Tuning a minibinder against a Crp/Fnr family regulator

The target, a Crp/Fnr family transcriptional regulator from a Chloroflexota bacterium, poses a problem of mixed chemistry. Exposed hydrophobic side chains line a helix, while charged and polar groups sit on nearby strands and loops. A binder must cover the first without stranding the second away from water. Every structure and outcome here is computed from a predicted model, and none is measured.

Target sequence: MDRIAAYLSQHPYFRELDPQRVSEIGHQATVRTLVRGEVLALEGEPCTTVYLLLEGRVRALKMSPQGREQVVRELRPPEAIYLVPALDGGPLPTTTRAATRATLVAYPRDAMVGIITQHPTVALQVLHDLAGRLRRFTTLIEDLSLRTVSERLAKLLIERAALPDPHRITQQEMAIQLGTVREVVARTLAQFEAQGWIHLRRGTIEILDLDALHDVAYPDGM

Starting binder: SFLKEAAELVSAIEDKAYELLFAYREKEESGDDDDEELNEKIKSTREQLQELMDEFDEFLKKNQ

Computed backbone of the complex, before any changes:
């Protein structure tokens, strides 16, 4: 309970509540631990539980029209999982699978809905979270409508090159950020390497020709 | 309630956004830029998504 209370007191939903209320909210939760690759819940199931991600990373997957399960999102602390179906009463929109070992704070659906409706500051923070999700989709949709995968990948590489100490990024993580699949990213990186614009190293991508990547990322002079 | 209605709109927007995402992925995987049926599906889905996003924006203004 001390660990849950500390996490909740810093959580955007609850950080405006006094410590006694945070403690009461924490007592309604259980802890769920996932091993890497473990499925939390399946697309289409009834929503019975809302999760808050305390530690680790999880991925949302959805069945494509071609019958293939594809990653559509990666979630990180302190993101909520299945809050939207808890509020609207619909089925789970995605399968959730652990990308790493993960620790989740779990609430029965009705308990979480009760917490949200009983505390106006929590309700406001939930609304801000929902609006933020929509802005993220707007940005992704703009990129998809305006740019090819080559343009989007080149832009990502340029932006990462500008960071003072860029952390390693996997091809799957790049695919998630770009709204595509790992196979497309791998193929596009191979094409960039074949052109001599980058060199693929263990765990990193070395840029050899920044001007060429810039021309791909910003055709016609951006 | 207000939050239930907001969640319903968000759910509809997200469902449409995923539909669009999968259409773009199909196009990118095939490399066939001339698939007229797929291009029309992308255009129609984009229009539907924009309509839902406009509806959500109107919902927020109405319920400030």
């Amino acid at each position: 309970m001390d660990r849950i209370a500390a996490y909740l007191s810093q959580h955007p939903y609850f950080r405006e509540l006094d410590p006694q209320r945070v403690s009461e909210i924490g007592h309604q939760a259980t802890v769920r631990t996932l091993v890497r690759g473990e499925v939390l819940a399946l697309e289409g199931e009834p929503c019975t539980t809302v999760y808050l991600l305390l530690e680790g990373r999880v991925r949302a997957l959805k069945m494509s029209p071609q019958g293939r399960e594809q990653v559509v999102r990666e979630l990180r602390p302190p993101e909520a999982i299945y809050l939207v179906p808890a509020l609207d009463g619909g089925p789970l929109p995605t399968t959730t699978r652990a990308a790493t070992r993960a620790t989740l704070v779990a609430y029965p659906r009705d308990a979480m809905v009760g917490i949200i409706t009983q505390h106006p500051t929590v309700a406001l923070q939930v609304l801000h979270d929902l609006a933020g999700r929509l802005r993220r989709f707007t940005t992704l949709i703009e990129d998809l409508s305006l740019r090819t995968v080559s343009e989007r990948l080149a832009k990502l590489l340029i932006e990462r090159a500008a960071l003072p100490d860029p952390h390693r990024i996997t091809q799957q993580e790049m695919a998630i950020q770009l709204g595509t699949v790992r196979e497309v990213v791998a193929r596009t990186l191979a094409q960039f390497e074949a052109q001599g614009w980058i060199h693929l190293r263990r765990g990193t991508i070395e840029i050899l020709d920044l001007d060429a990547l810039h021309d791909v990322a910003y055709p016609d002079g951006m | 309630s207000f939050l239930k209605e907001a969640a319903e709109l968000v759910s509809a927007i997200e469902d449409k956004a995923y539909e669009l995402l999968f259409a773009y992925r199909e196009k990118e995987e095939s490399g066939d830029d001339d698939d007229e049926e797929l291009n029309e599906k992308i255009k129609s889905t984009r229009e539907q998504l924009q309509e839902l996003m406009d509806e959500f924006d109107e919902f927020l203004k109405k319920n400030q």

The binder has two helices, and the first makes most of the starting contacts. Substitutions always refer to the binder, and each round modifies the running best, initially this design.

1. F22K, Y24V and F56L replace aromatics that cover the target's K62–P65 stretch, Q70 and V72 (F22), L144 and S145 (Y24), and L134 (F56). The variant scores far below the running best. V24 keeps its partners, but K22 retains only target P65 and L56 hardly reaches L134. Lost hydrophobic coverage is a plausible cause.

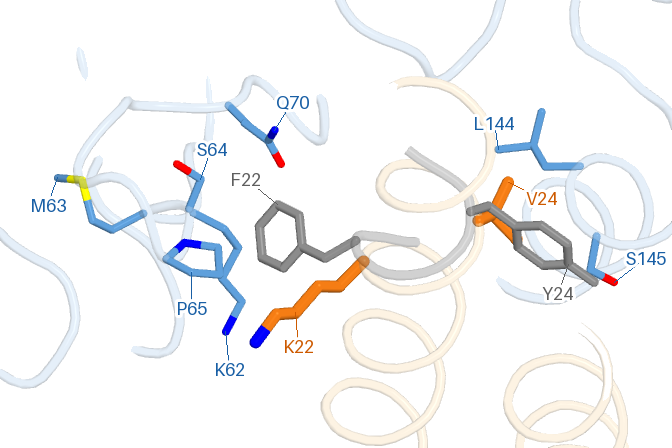
F22K and Y24V near target K62–P65, Q70, L144 and S145, with old side chains gray, new ones orange and target residues blue. Each close-up shows one of several predicted models, with close polar atoms joined by dashes; the description keeps to bonds found in a majority of the models.

2. A7F, R25W and E26Y alter the first helix, where A7 touches target L87, R25 hydrogen-bonds to target Q70 and the backbone of V71, G179 and T180, and E26 bonds to target Q66. The set is expected to reduce affinity sharply. F7 gains hydrophobic partners, but of those hydrogen bonds only the one to G179 survives. Binder V10 and L21 also lose contacts, so the large rings may disturb the fit.

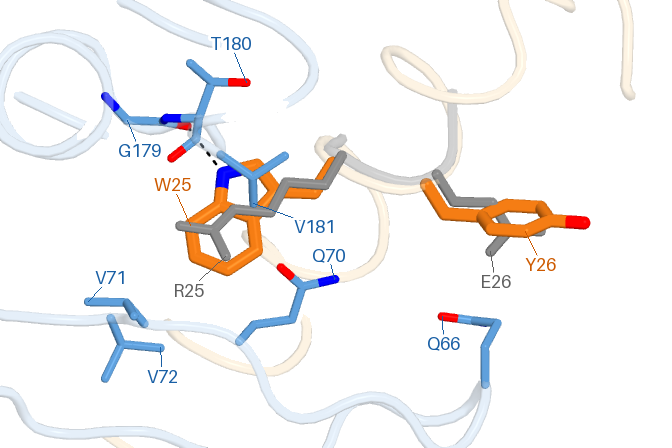
R25W and E26Y with target Q66, Q70–V72 and G179–V181.

3. A7Q, L21Q and F22W change residues lying against target L87, V72 and G179, and the K62–P65 stretch, respectively. The design comes out far behind in the prediction. Its placement is too uncertain for contacts to explain why.

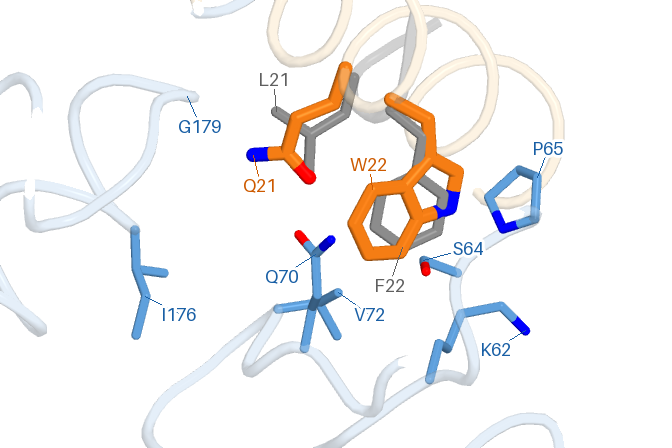
F22W and L21Q with target K62, S64, P65, Q70, V72 and G179.

4. L3Q, L20M and R25I replace leucines touching target A123 and I141, along with the hydrogen-bonding arginine. This variant underperforms in silico. Q3 and M20 keep those partners, while I25 meets target Q70, T180 and V181 without hydrogen bonds, and binder F22 leaves target V72. A branched side chain may sit awkwardly at 25, though its effect is not isolated.

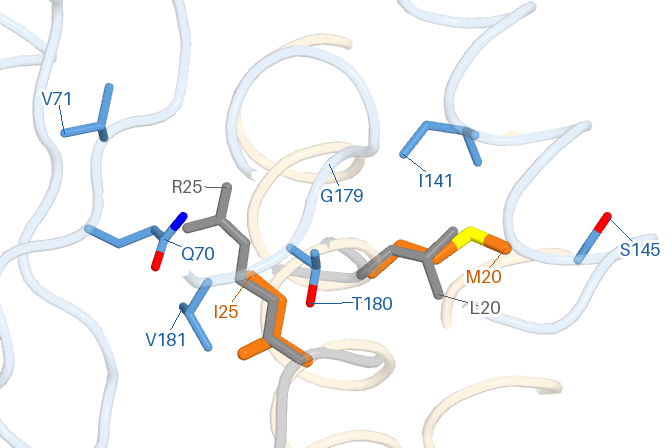
R25I and L20M with target Q70, I141 and G179–V181.

5. E8Q, L21Y and F56W act where the binder meets target D88, V72 and G179, and L134, respectively. The result scores far below the running best. W56 adds target A131, but binder positions 21 and 22 both lose target V72, and R25 loses backbone bonds. Tyrosine may be too bulky at 21.

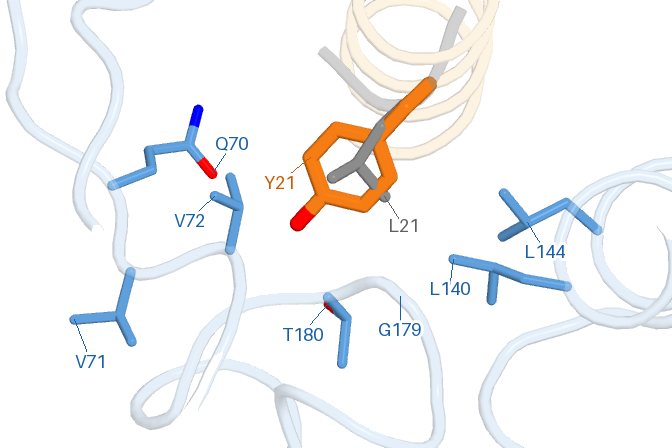
L21Y with target Q70–V72, L140, L144, G179 and T180.

6. Next come F2Y, A7K and E29I. F2 touches target L127, A7 touches L87, and E29 forms a salt bridge with target R68 while lying against V181 and V184. The prediction is about level, so the running best stays. K7 pairs with target D88, Y2 loses L127, and I29 gives up R68 but keeps V181. Gains and losses may cancel.

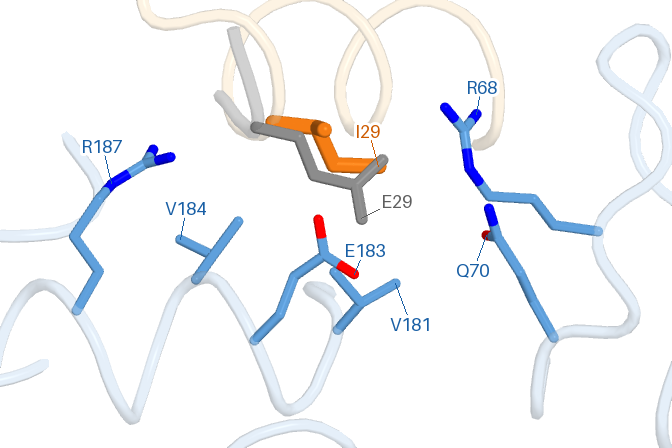
E29I with target R68, V181, E183, V184 and R187.

7. E8L, E14F and E26R remove glutamates that contact target D88, F137 and Q66, respectively. Predicted affinity is essentially unchanged, and nothing is kept. F14 spreads across target R133, L134 and F137, while R26 only grazes Q66. The Q66 hydrogen bond seems dispensable in this combination.

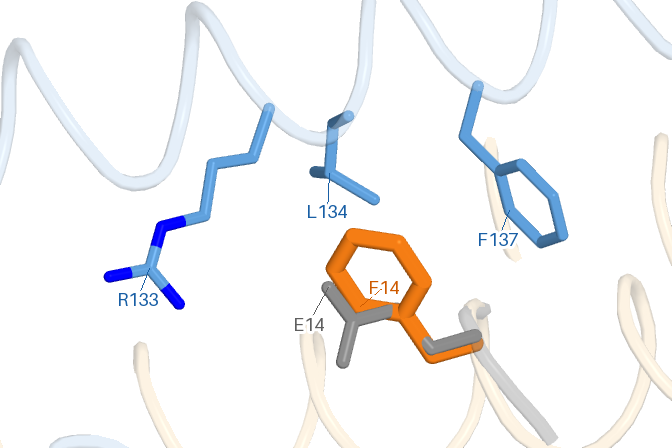
E14F with target R133, L134 and F137.

8. E8R, F22H and E29R alter the residues facing target D88, the K62–P65 stretch and R68. The variant underperforms badly in silico. H22 hydrogen-bonds to target Q66 and Q70 but leaves K62, M63 and V72. R29 pairs with target E183 yet sits near the positive R68. Lost coverage and charge repulsion could both contribute.

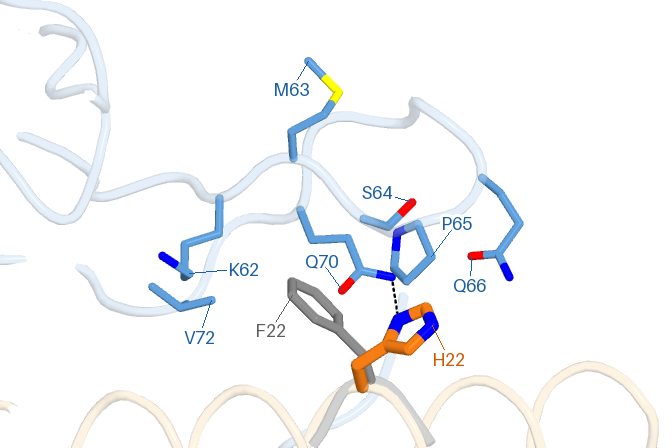
F22H with target K62–Q66, Q70 and V72.

9. E26D, E29A and F56A shorten side chains that reach target Q66, R68 with V181 and V184, and L134. They are expected to reduce affinity. D26 keeps its hydrogen bond, but A29 and A56 lose their former partners, making those truncations the likelier causes.

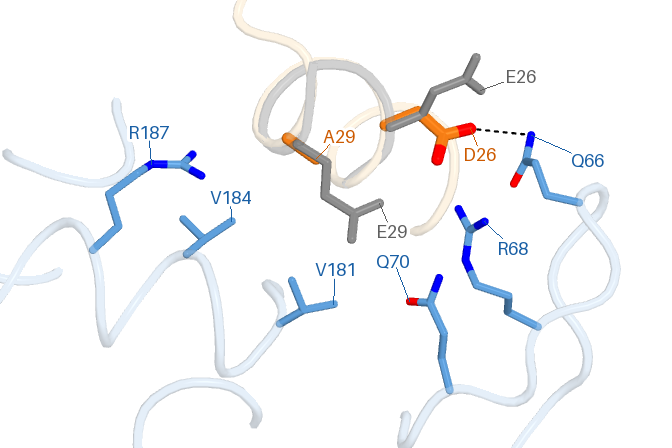
E29A and E26D with target Q66, R68, V181, V184 and R187.

10. R46F changes a second-helix residue that just brushes target S145. It comes out behind in the prediction. F46 reaches target I141, so the new contact does not explain the decline; this peripheral position may prefer a flexible, water-friendly side chain.

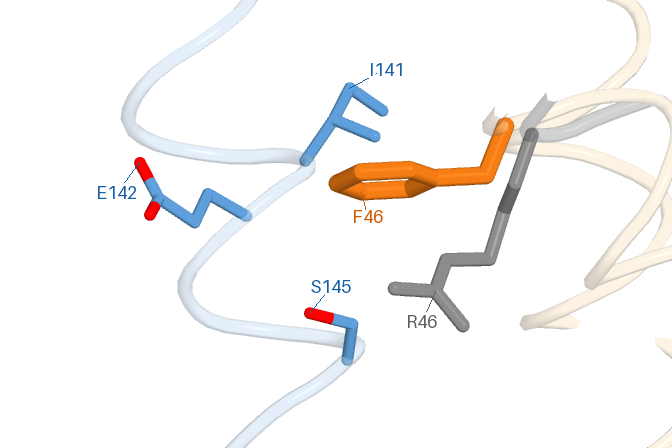
R46F with target I141, E142 and S145.

11. Y18L replaces a ring that touches target K62, V72, T94 and F137. It scores about the same as the running best and is not kept. Leucine holds all but T94, suggesting that hydrophobic contact matters here more than the ring or its hydroxyl.

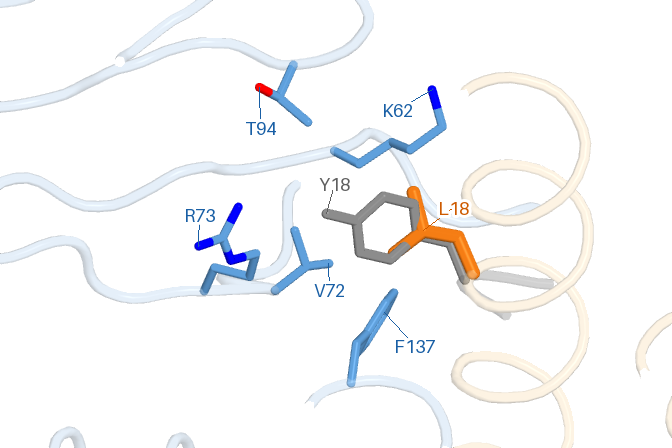
Y18L with target K62, V72, T94 and F137.

12. E29D takes one methylene from the glutamate that meets target R68, V181 and V184. The substitution underperforms in silico. Aspartate keeps the charge but makes no lasting target contact. Since isoleucine was tolerated in round 6, reach toward V181 may matter more than charge alone.

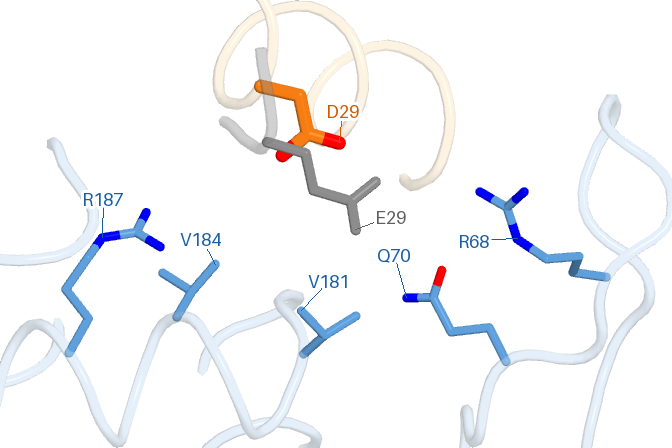
E29D with target R68, V181, V184 and R187.

13. A6L, A23L and L38I change positions with no regular target partner. The design comes out even in the prediction and is set aside. L6 picks up target L127 as binder F2 loses it, an apparent trade, while L23 and I38 stay off the interface.

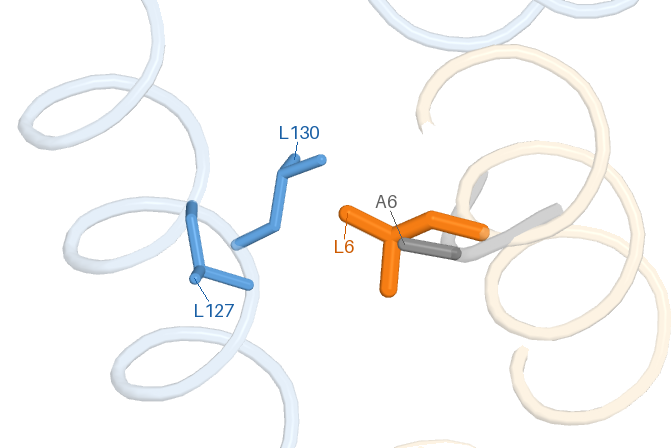
A6L with target L127 and L130.

14. E8R, now alone, reverses a charge beside target D88. No real change in affinity is predicted, so E8 stays. R8 touches D88 without forming a salt bridge. This points to the other substitutions as the trouble in round 8.

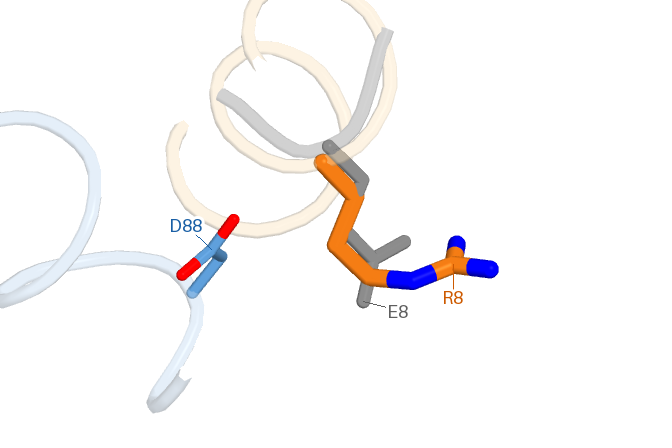
E8R with target D88.

15. L49F enlarges a second-helix residue that touches target I141. It scores above the running best and is carried forward. F49 spans target F137, T138 and I141, and binder M53 gains target L134, although R25 loses its bond to target G179. The ring probably fills spare room along the hydrophobic helix.

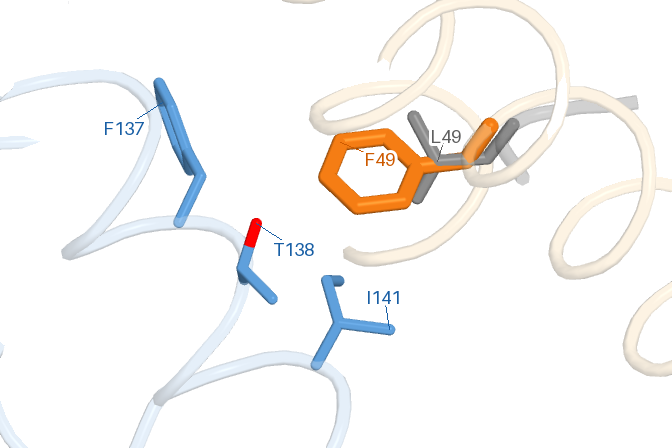
L49F with target F137, T138 and I141.

16. E26P, made on the L49F design, replaces the hydrogen-bond partner of target Q66. It is expected to reduce affinity. P26 has no sustained contact, and binder L21 and F22 both lose target V72. Because round 7 tolerated losing the Q66 bond, proline's distortion of the helix is the likelier cause.

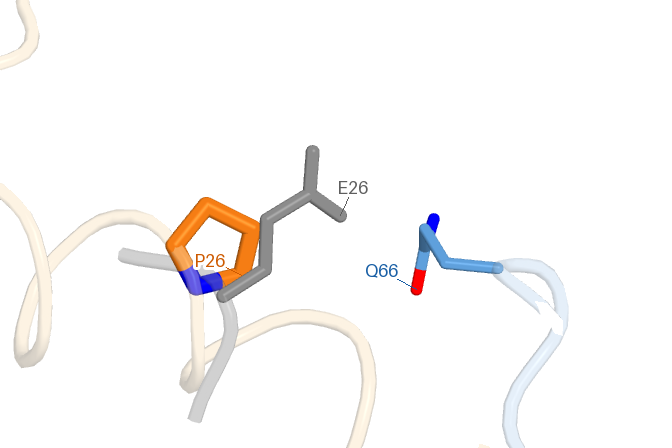
E26P with target Q66.

17. I13A, F22L and R25A shrink the residues against target L134, the K62–P65 stretch, and Q70, V71, T180 and V181, respectively. The variant outperforms the running best in silico and replaces it. A13 still touches L134, L22 keeps K62, S64 and Q70, and A25 makes only glancing contacts. Binder L21 gains target L140 and a backbone hydrogen bond with Q70. Less bulk may let the helix settle better, but no single substitution can be credited.

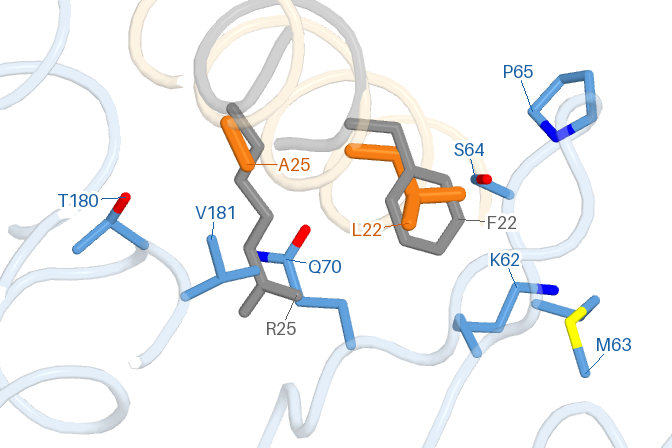
F22L and R25A with target K62–P65, Q70, T180 and V181.

The overall best carries I13A, F22L, R25A and L49F. It scores far above the start, with a confidently predicted interface.

Final binder: SFLKEAAELVSAAEDKAYELLLAYAEKEESGDDDDEELNEKIKSTREQFQELMDEFDEFLKKNQ

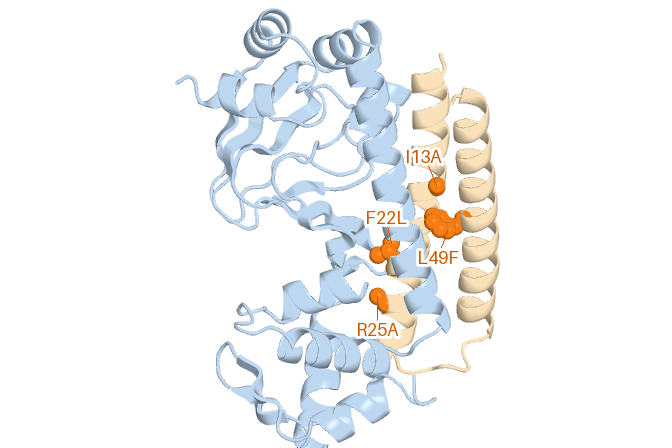
The final complex, with the target pale blue, the binder pale orange and side chains that differ from the start as orange spheres.

The predictions favor a hydrophobic core against target L134, F137, T138 and I141, supplied by binder V10, A17, L20, F49, M53 and F56. Phenylalanine at 49 is the one isolated gain. Near the target's strands, they favor tyrosine or leucine at 18, leucine at 21, and leucine at 22 combined with alanine at 13 and 25.

Polar contacts frame this core: binder S11 with target D88, E14 with R133, E28 with R152, and E29 with R68. Position 29 appears to need enough reach, while position 8 is permissive.

The predictions disfavor aspartate at 29, proline at 26 and phenylalanine at 46. Less certainly, since these came in combinations, they discourage replacing L21 or F56, putting lysine, histidine or tryptophan at 22, isoleucine or tryptophan at 25, and alanine or arginine at 29.